The binder covers a largely hydrophobic surface of an isochorismatase family protein from an Alphaproteobacteria bacterium, where helices and a short strand border a histidine-rich loop. It is a 92-residue minibinder that lays its first helix along this surface, with support from its third and fourth. All structures and binding effects here are computed, and none is measured.

Target: MRAFFLGIDVNRASADPSLHFDPSSHHYHGSMHLDETAQNIAGFVAEIRPHTPIAWAMQNKDTRPGHEHDYSAEERAFHHVLPDENRDTFMSKTRMSPYPENREFFEDMKRQGYDTVVLAGFYASECIYWTMQDLVEAGFRVVVPTDLIAHMERSHPMHGFEDFMQDVYYNRVIFTDVQAAEYFLKCDEDQRNLPPARYTWDDMNSMYFGPGS

Starting binder: MINEANLVGGLKFFFRLLESYFIENYDRLKEKHPEEEVLSREDIKEVFKKIFSLSPDEIIELARRLMKFLKEGGEEDGFVKFLVDIYEKLRS

Residues numbered above 100 are the target's, and the rest are the binder's. Each candidate is built on and compared with the reference, the best design so far.

What does F13M/E24Q do, given that Phe13 nestles among the target's Ala124, Met132, Ile149, Phe164 and Phe175, while Glu24 touches Glu153 and hydrogen-bonds to the Arg154 backbone? Predicted affinity falls. The candidate cannot be placed reliably on the target. Methionine may fill the pocket less well than a ring, but either swap could be responsible.

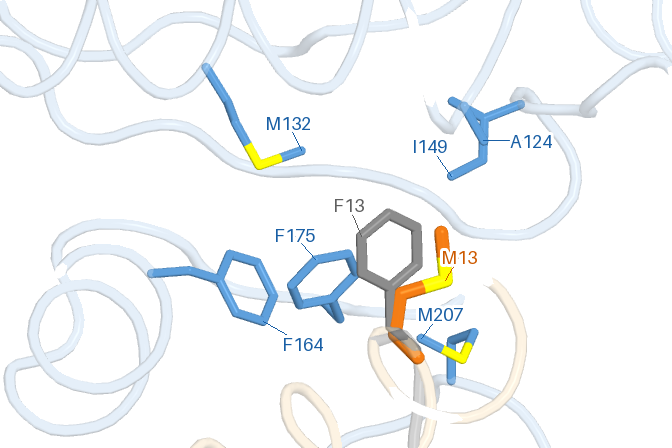
F13M overlaid on the reference pose near Ala124, Phe164 and Phe175, with the old side chain gray, the new one orange and target residues blue. Throughout, dashed lines are the polar contacts of just the one model drawn; a bond that most other predictions lack is treated as absent in the text.

How does N6D/E24L fare, when it replaces Glu24 along with Asn6, which hydrogen-bonds to Asn171 and the backbones of Val168, Val173 and Phe175? Computed binding drops sharply, and the binder's position becomes uncertain. Aspartate lacks asparagine's hydrogen-bond donor and leucine's side chain forms no hydrogen bonds, so both may contribute.

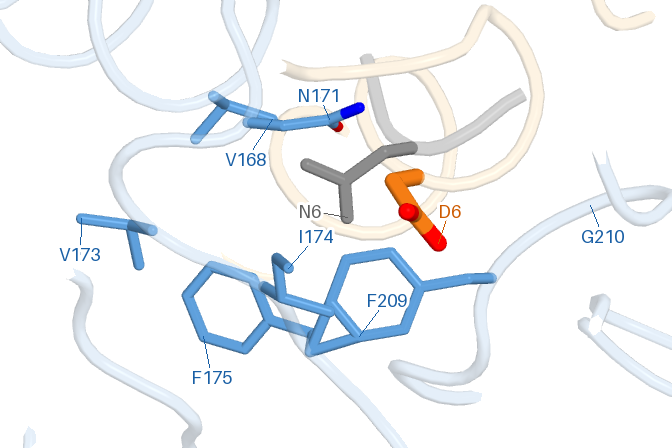
N6D overlaid on the reference pose near Val168, Asn171, Val173 and Phe175.

Leu70 rests against the target's Phe161, so what follows from L70R? It is predicted to be damaging. No dependable pose emerges, but a charge probably suits this hydrophobic contact poorly.

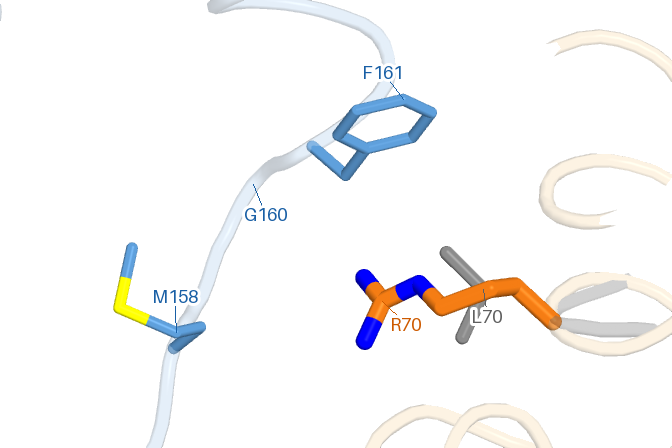
L70R overlaid on the reference pose near Met158 and Phe161.

What about E75D, which shortens a glutamate that hydrogen-bonds to His159 and the Gly160 backbone? The candidate is expected to be a weaker binder. Its placement is unclear, though aspartate plausibly falls short of those partners.

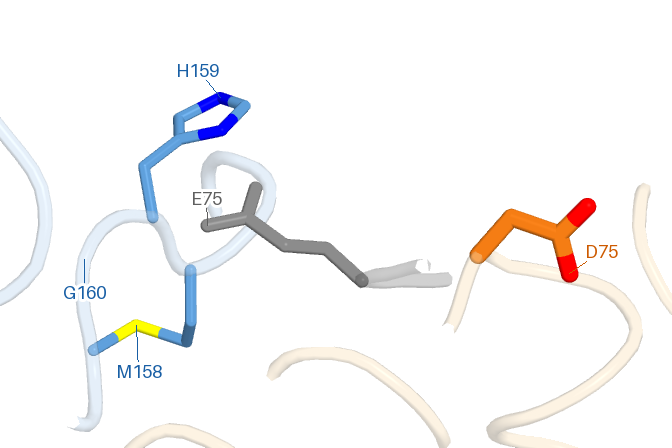
E75D overlaid on the reference pose near His159 and Gly160.

Lys12 lies against the target's Trp201; what does K12Y change? The swap is predicted to be tolerated, and the reference stays. Tyrosine touches Trp201 and Met204, and small contacts appear elsewhere, but Glu24 loses its bond to Arg154. These changes may cancel.

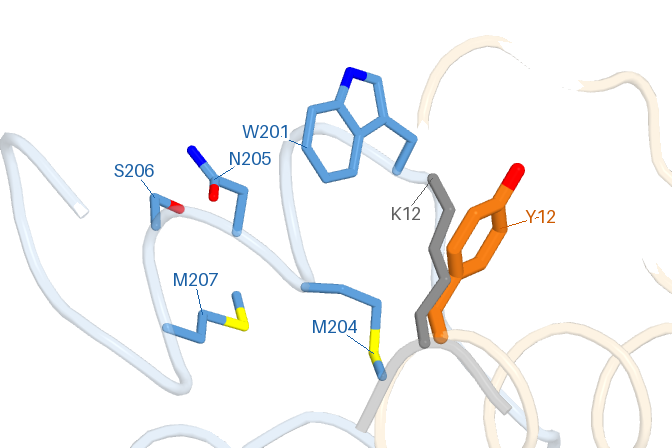
K12Y beside Trp201 and Met204.

What comes of L54F, at a loop leucine that only grazes Trp201? Computed binding is essentially unchanged, and the swap is not kept. Phenylalanine finds no lasting partner, probably because it lies outside the interface.

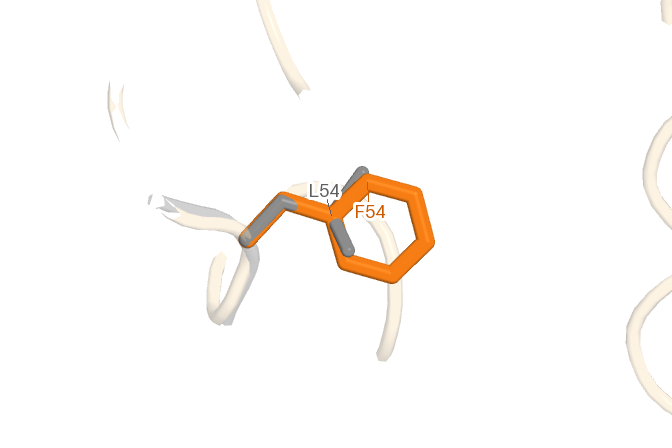
L54F, with the old binder overlaid on the new pose and no target residue close enough to draw.

How does E75I compare, with a hydrophobic side chain replacing the glutamate bonded to His159 and Gly160? It is predicted to impair binding. Isoleucine touches Met158 instead, the binder shifts, and Phe13 loses Met132. Taken with E75D, this suggests that the site needs both reach and hydrogen bonding.

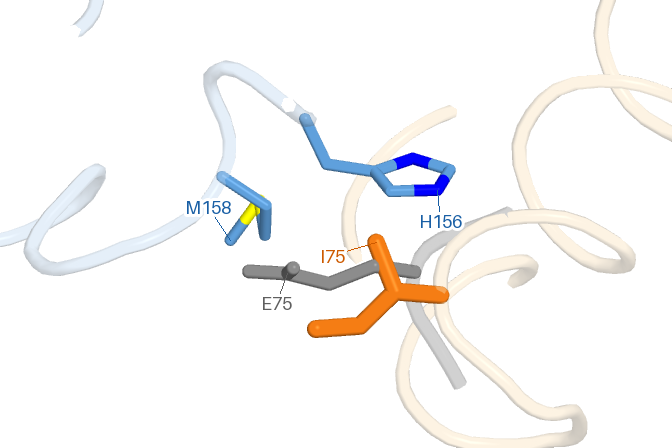
E75I near His156 and Met158, with the old binder overlaid on the new pose.

Gly9 brushes Met204 and Phe52 brushes Asn205, so what does G9A/F52D do? Predicted affinity rises, making this the reference. The binder shifts, Ala9 lightly touches Phe175, Asp52 has no persistent contact, and Glu24 loses its bond to Arg154. The contacts explain little. Alanine may steady the first helix, but neither swap is tested alone.

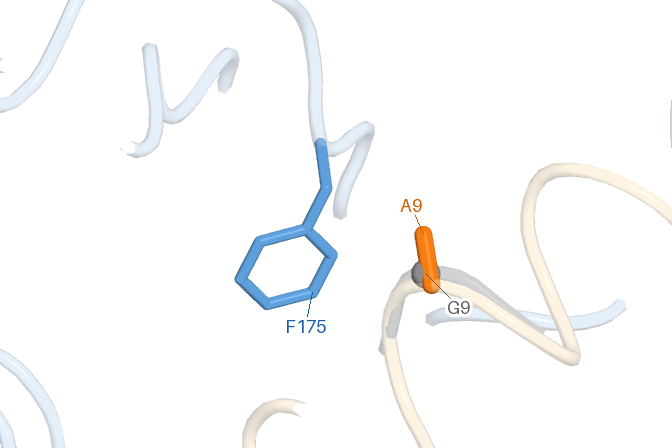
G9A near Phe175, with the old binder overlaid on the new pose.

What happens with L17V, where the leucine meets Ala124, Ser125 and Met158? Computed binding goes down. Valine keeps Ser125 and Met158 but loses Ala124, so it is probably too short, and it is also less suited to a helix.

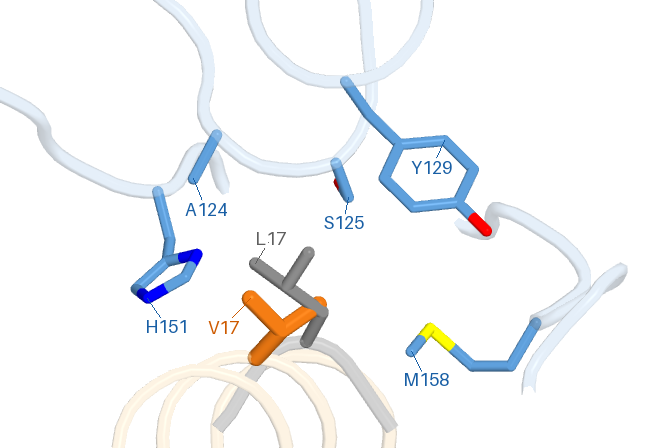
L17V near Ala124, Ser125 and Met158.

In the current reference Lys12 has no stable target contact; what is the effect of K12L? The swap is predicted to be advantageous and is carried forward. Leucine settles against Tyr199 and Trp201, although Leu7 loses Met165. A compact hydrophobic group seems to suit these rings. Tyrosine made no clear difference here, but it was tried before the binder shifted.

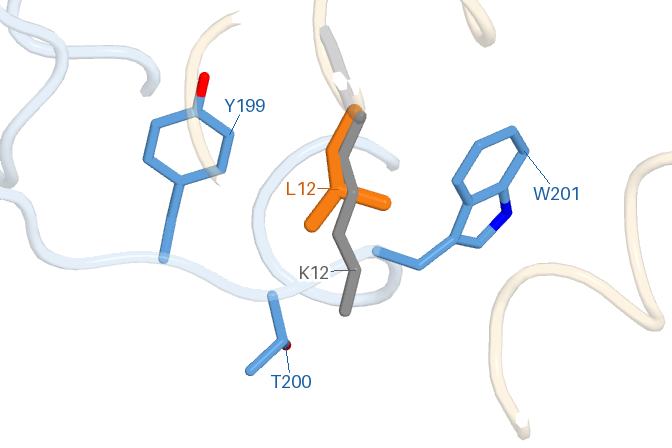
K12L beside Tyr199 and Trp201, with the old binder overlaid on the new pose.

What results from F13M/E75H, which alters the ring in the Phe164 and Phe175 pocket and the glutamate touching His159 and bonded to Gly160? The candidate is expected to be a much weaker binder, and it has no trustworthy pose. Two anchors may be disturbed at once, though their shares cannot be separated.

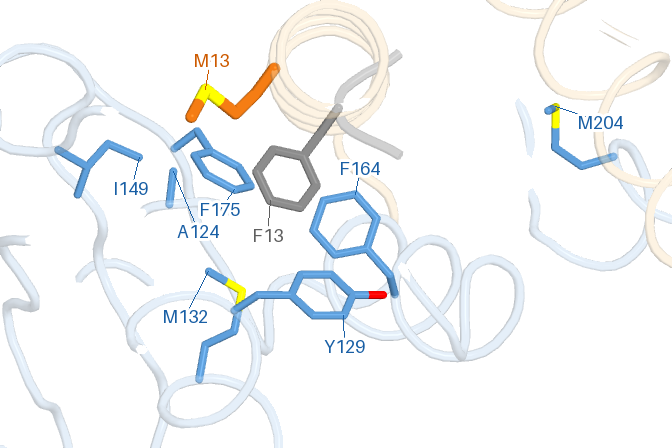
F13M near Ala124, Met132, Phe164 and Phe175.

Ile2 touches Tyr169, and Phe14 contacts Tyr129, Met158, Phe161 and Phe164; how does I2L/F14I do? Predicted affinity falls. Leu2 merely skims Asn171, while Ile14 trades Tyr129 and Met158 for Met165 and Val168. Despite new contacts elsewhere, Asn6 loses its bonds to Val168 and Val173, suggesting that the helix sits less well.

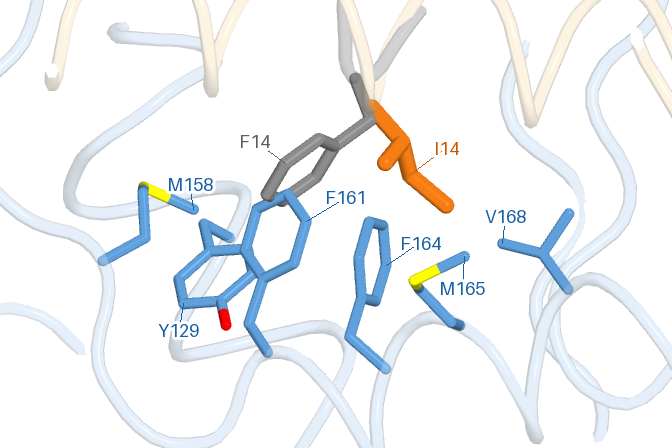
F14I among Met158, Phe161, Phe164 and Met165.

What does F15M/F79L bring, when Phe15 has no regular target contact and Phe79 leans on Met158? The pair is predicted to impair binding. Neither new residue holds a contact, and Phe14 loses Tyr129 while Tyr21 loses Met158. The cause could be poorer coverage of Met158 or altered packing within the binder.

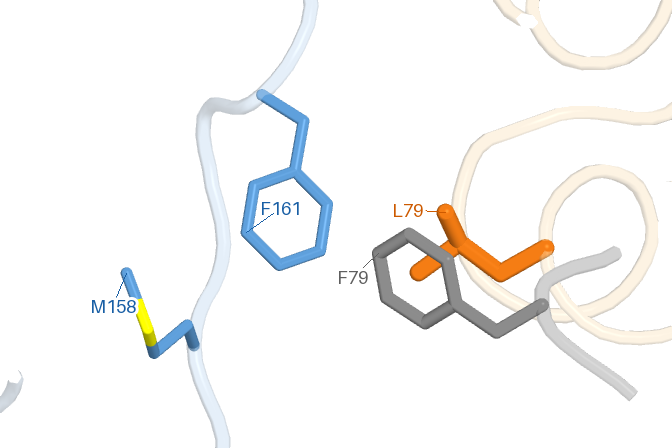
F79L near Met158 and Phe161.

And I2M/K45E, where Ile2 sits against Tyr169 and Lys45 hardly reaches Ser213? Computed binding goes down. Both replacements lack consistent target contacts. Losing Tyr169, as also happened with Leu2, is a plausible cause, but the charge reversal may matter too.

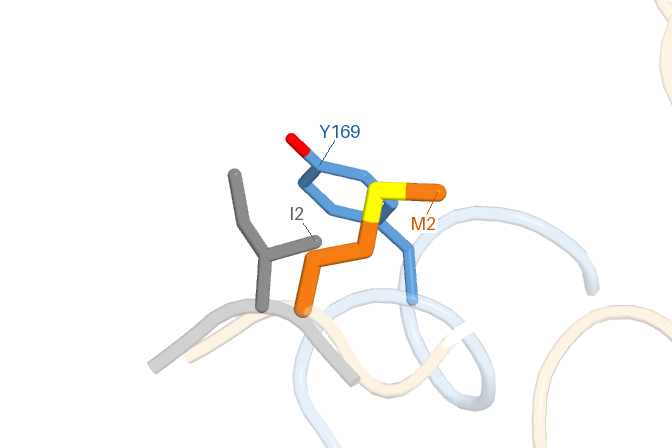
I2M near Tyr169.

Asn25 makes only faint contact with the target's Ser155, so what does N25D do? It is predicted to improve binding and becomes the reference. Asp25 hydrogen-bonds to Ser155, and Ser20 gains a bond to His156. A carboxylate is a strong acceptor and likely secures this end of the helix.

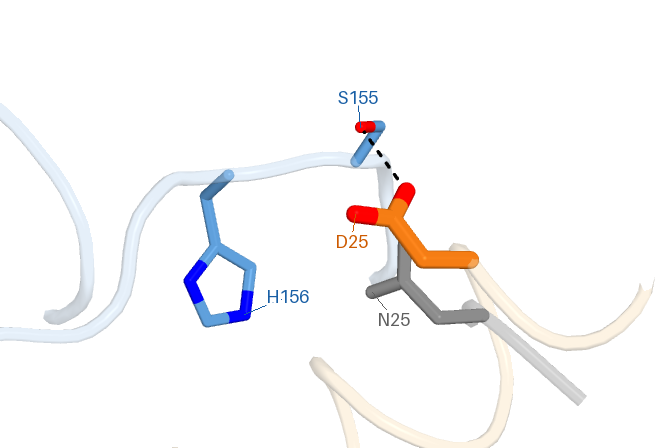
N25D beside Ser155 and His156.

What is the outcome of A63G/R91K, with Ala63 against Phe161 and Arg91 lacking a steady partner on the target? Predicted affinity rises, and both swaps are kept. Gly63 scarcely touches Phe161, and Lys91 still has no partner. Leu7 and Leu11 gain Met165 and Ala9 gains Phe175, while contacts from Phe14, Tyr21 and Met67 are lost. Removing a methyl group may let the first helix settle, though the pairing leaves this unproven.

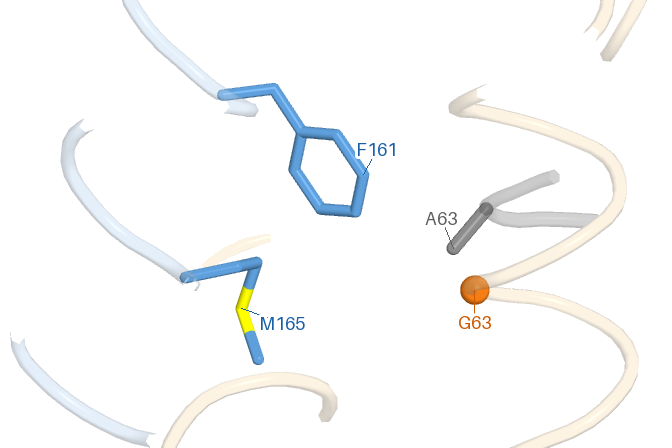
A63G near Phe161 and Met165.

How does E24D/G63N fare, given that Glu24 touches Glu153, Arg154 and Ser155 despite sharing Glu153's charge, and Gly63 just brushes Phe161? It is predicted to be severely damaging. Asp24 bonds to the Ser155 backbone, but Asp25 loses its bond to that residue. Asn63 only grazes Phe161 and Met165, and Ala9 loses Phe175. The shorter acid may disrupt the loop contacts, or asparagine may crowd a hydrophobic spot.

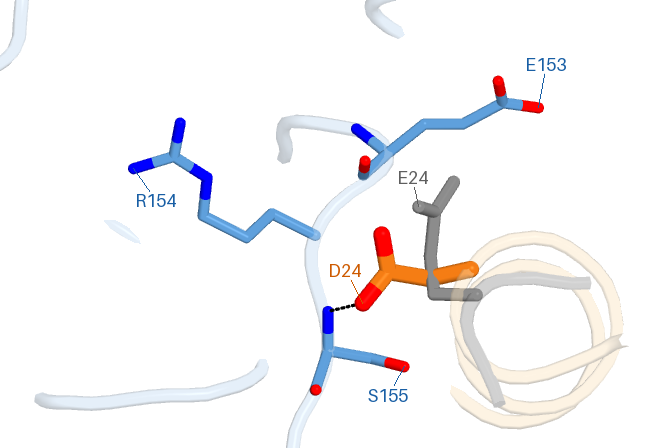
E24D beside Glu153, Arg154 and Ser155.

The best design overall carries G9A/K12L/N25D/F52D/A63G/R91K. It has a confidently modelled interface and is expected to be a much stronger binder than the starting design.

Final binder: MINEANLVAGLLFFFRLLESYFIEDYDRLKEKHPEEEVLSREDIKEVFKKIDSLSPDEIIELGRRLMKFLKEGGEEDGFVKFLVDIYEKLKS

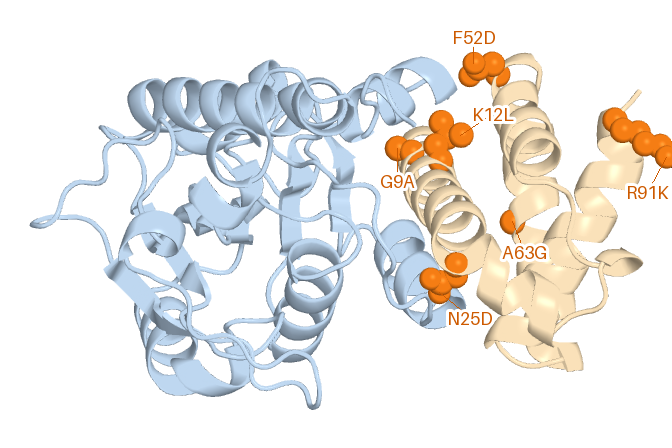
The final complex, with the target pale blue, the binder pale orange and side chains that differ from the start as orange spheres.

For this target, the predictions favor a hydrophobic helix face with polar anchors at both ends. On the binder, Phe13 fills the pocket around the target's Phe164 and Phe175, Phe14 and Phe79 cover Met158, and Ile2 meets Tyr169, although these were changed only in paired swaps. Single swaps support leucine at 12 beside Tyr199, at 17 reaching Ala124, and at 70 against Phe161.

The favored polar residues are Asp25 for the target's Ser155 and a full-length Glu75 for His159 and Gly160. Paired swaps also point to keeping Asn6 for its bonds to the target backbone, keeping Glu24, and using small residues at 9 and 63. The predictions argue against putting charge beside Phe161, shortening Leu17 or Glu75, and exchanging hydrogen-bonding anchors for hydrophobic side chains.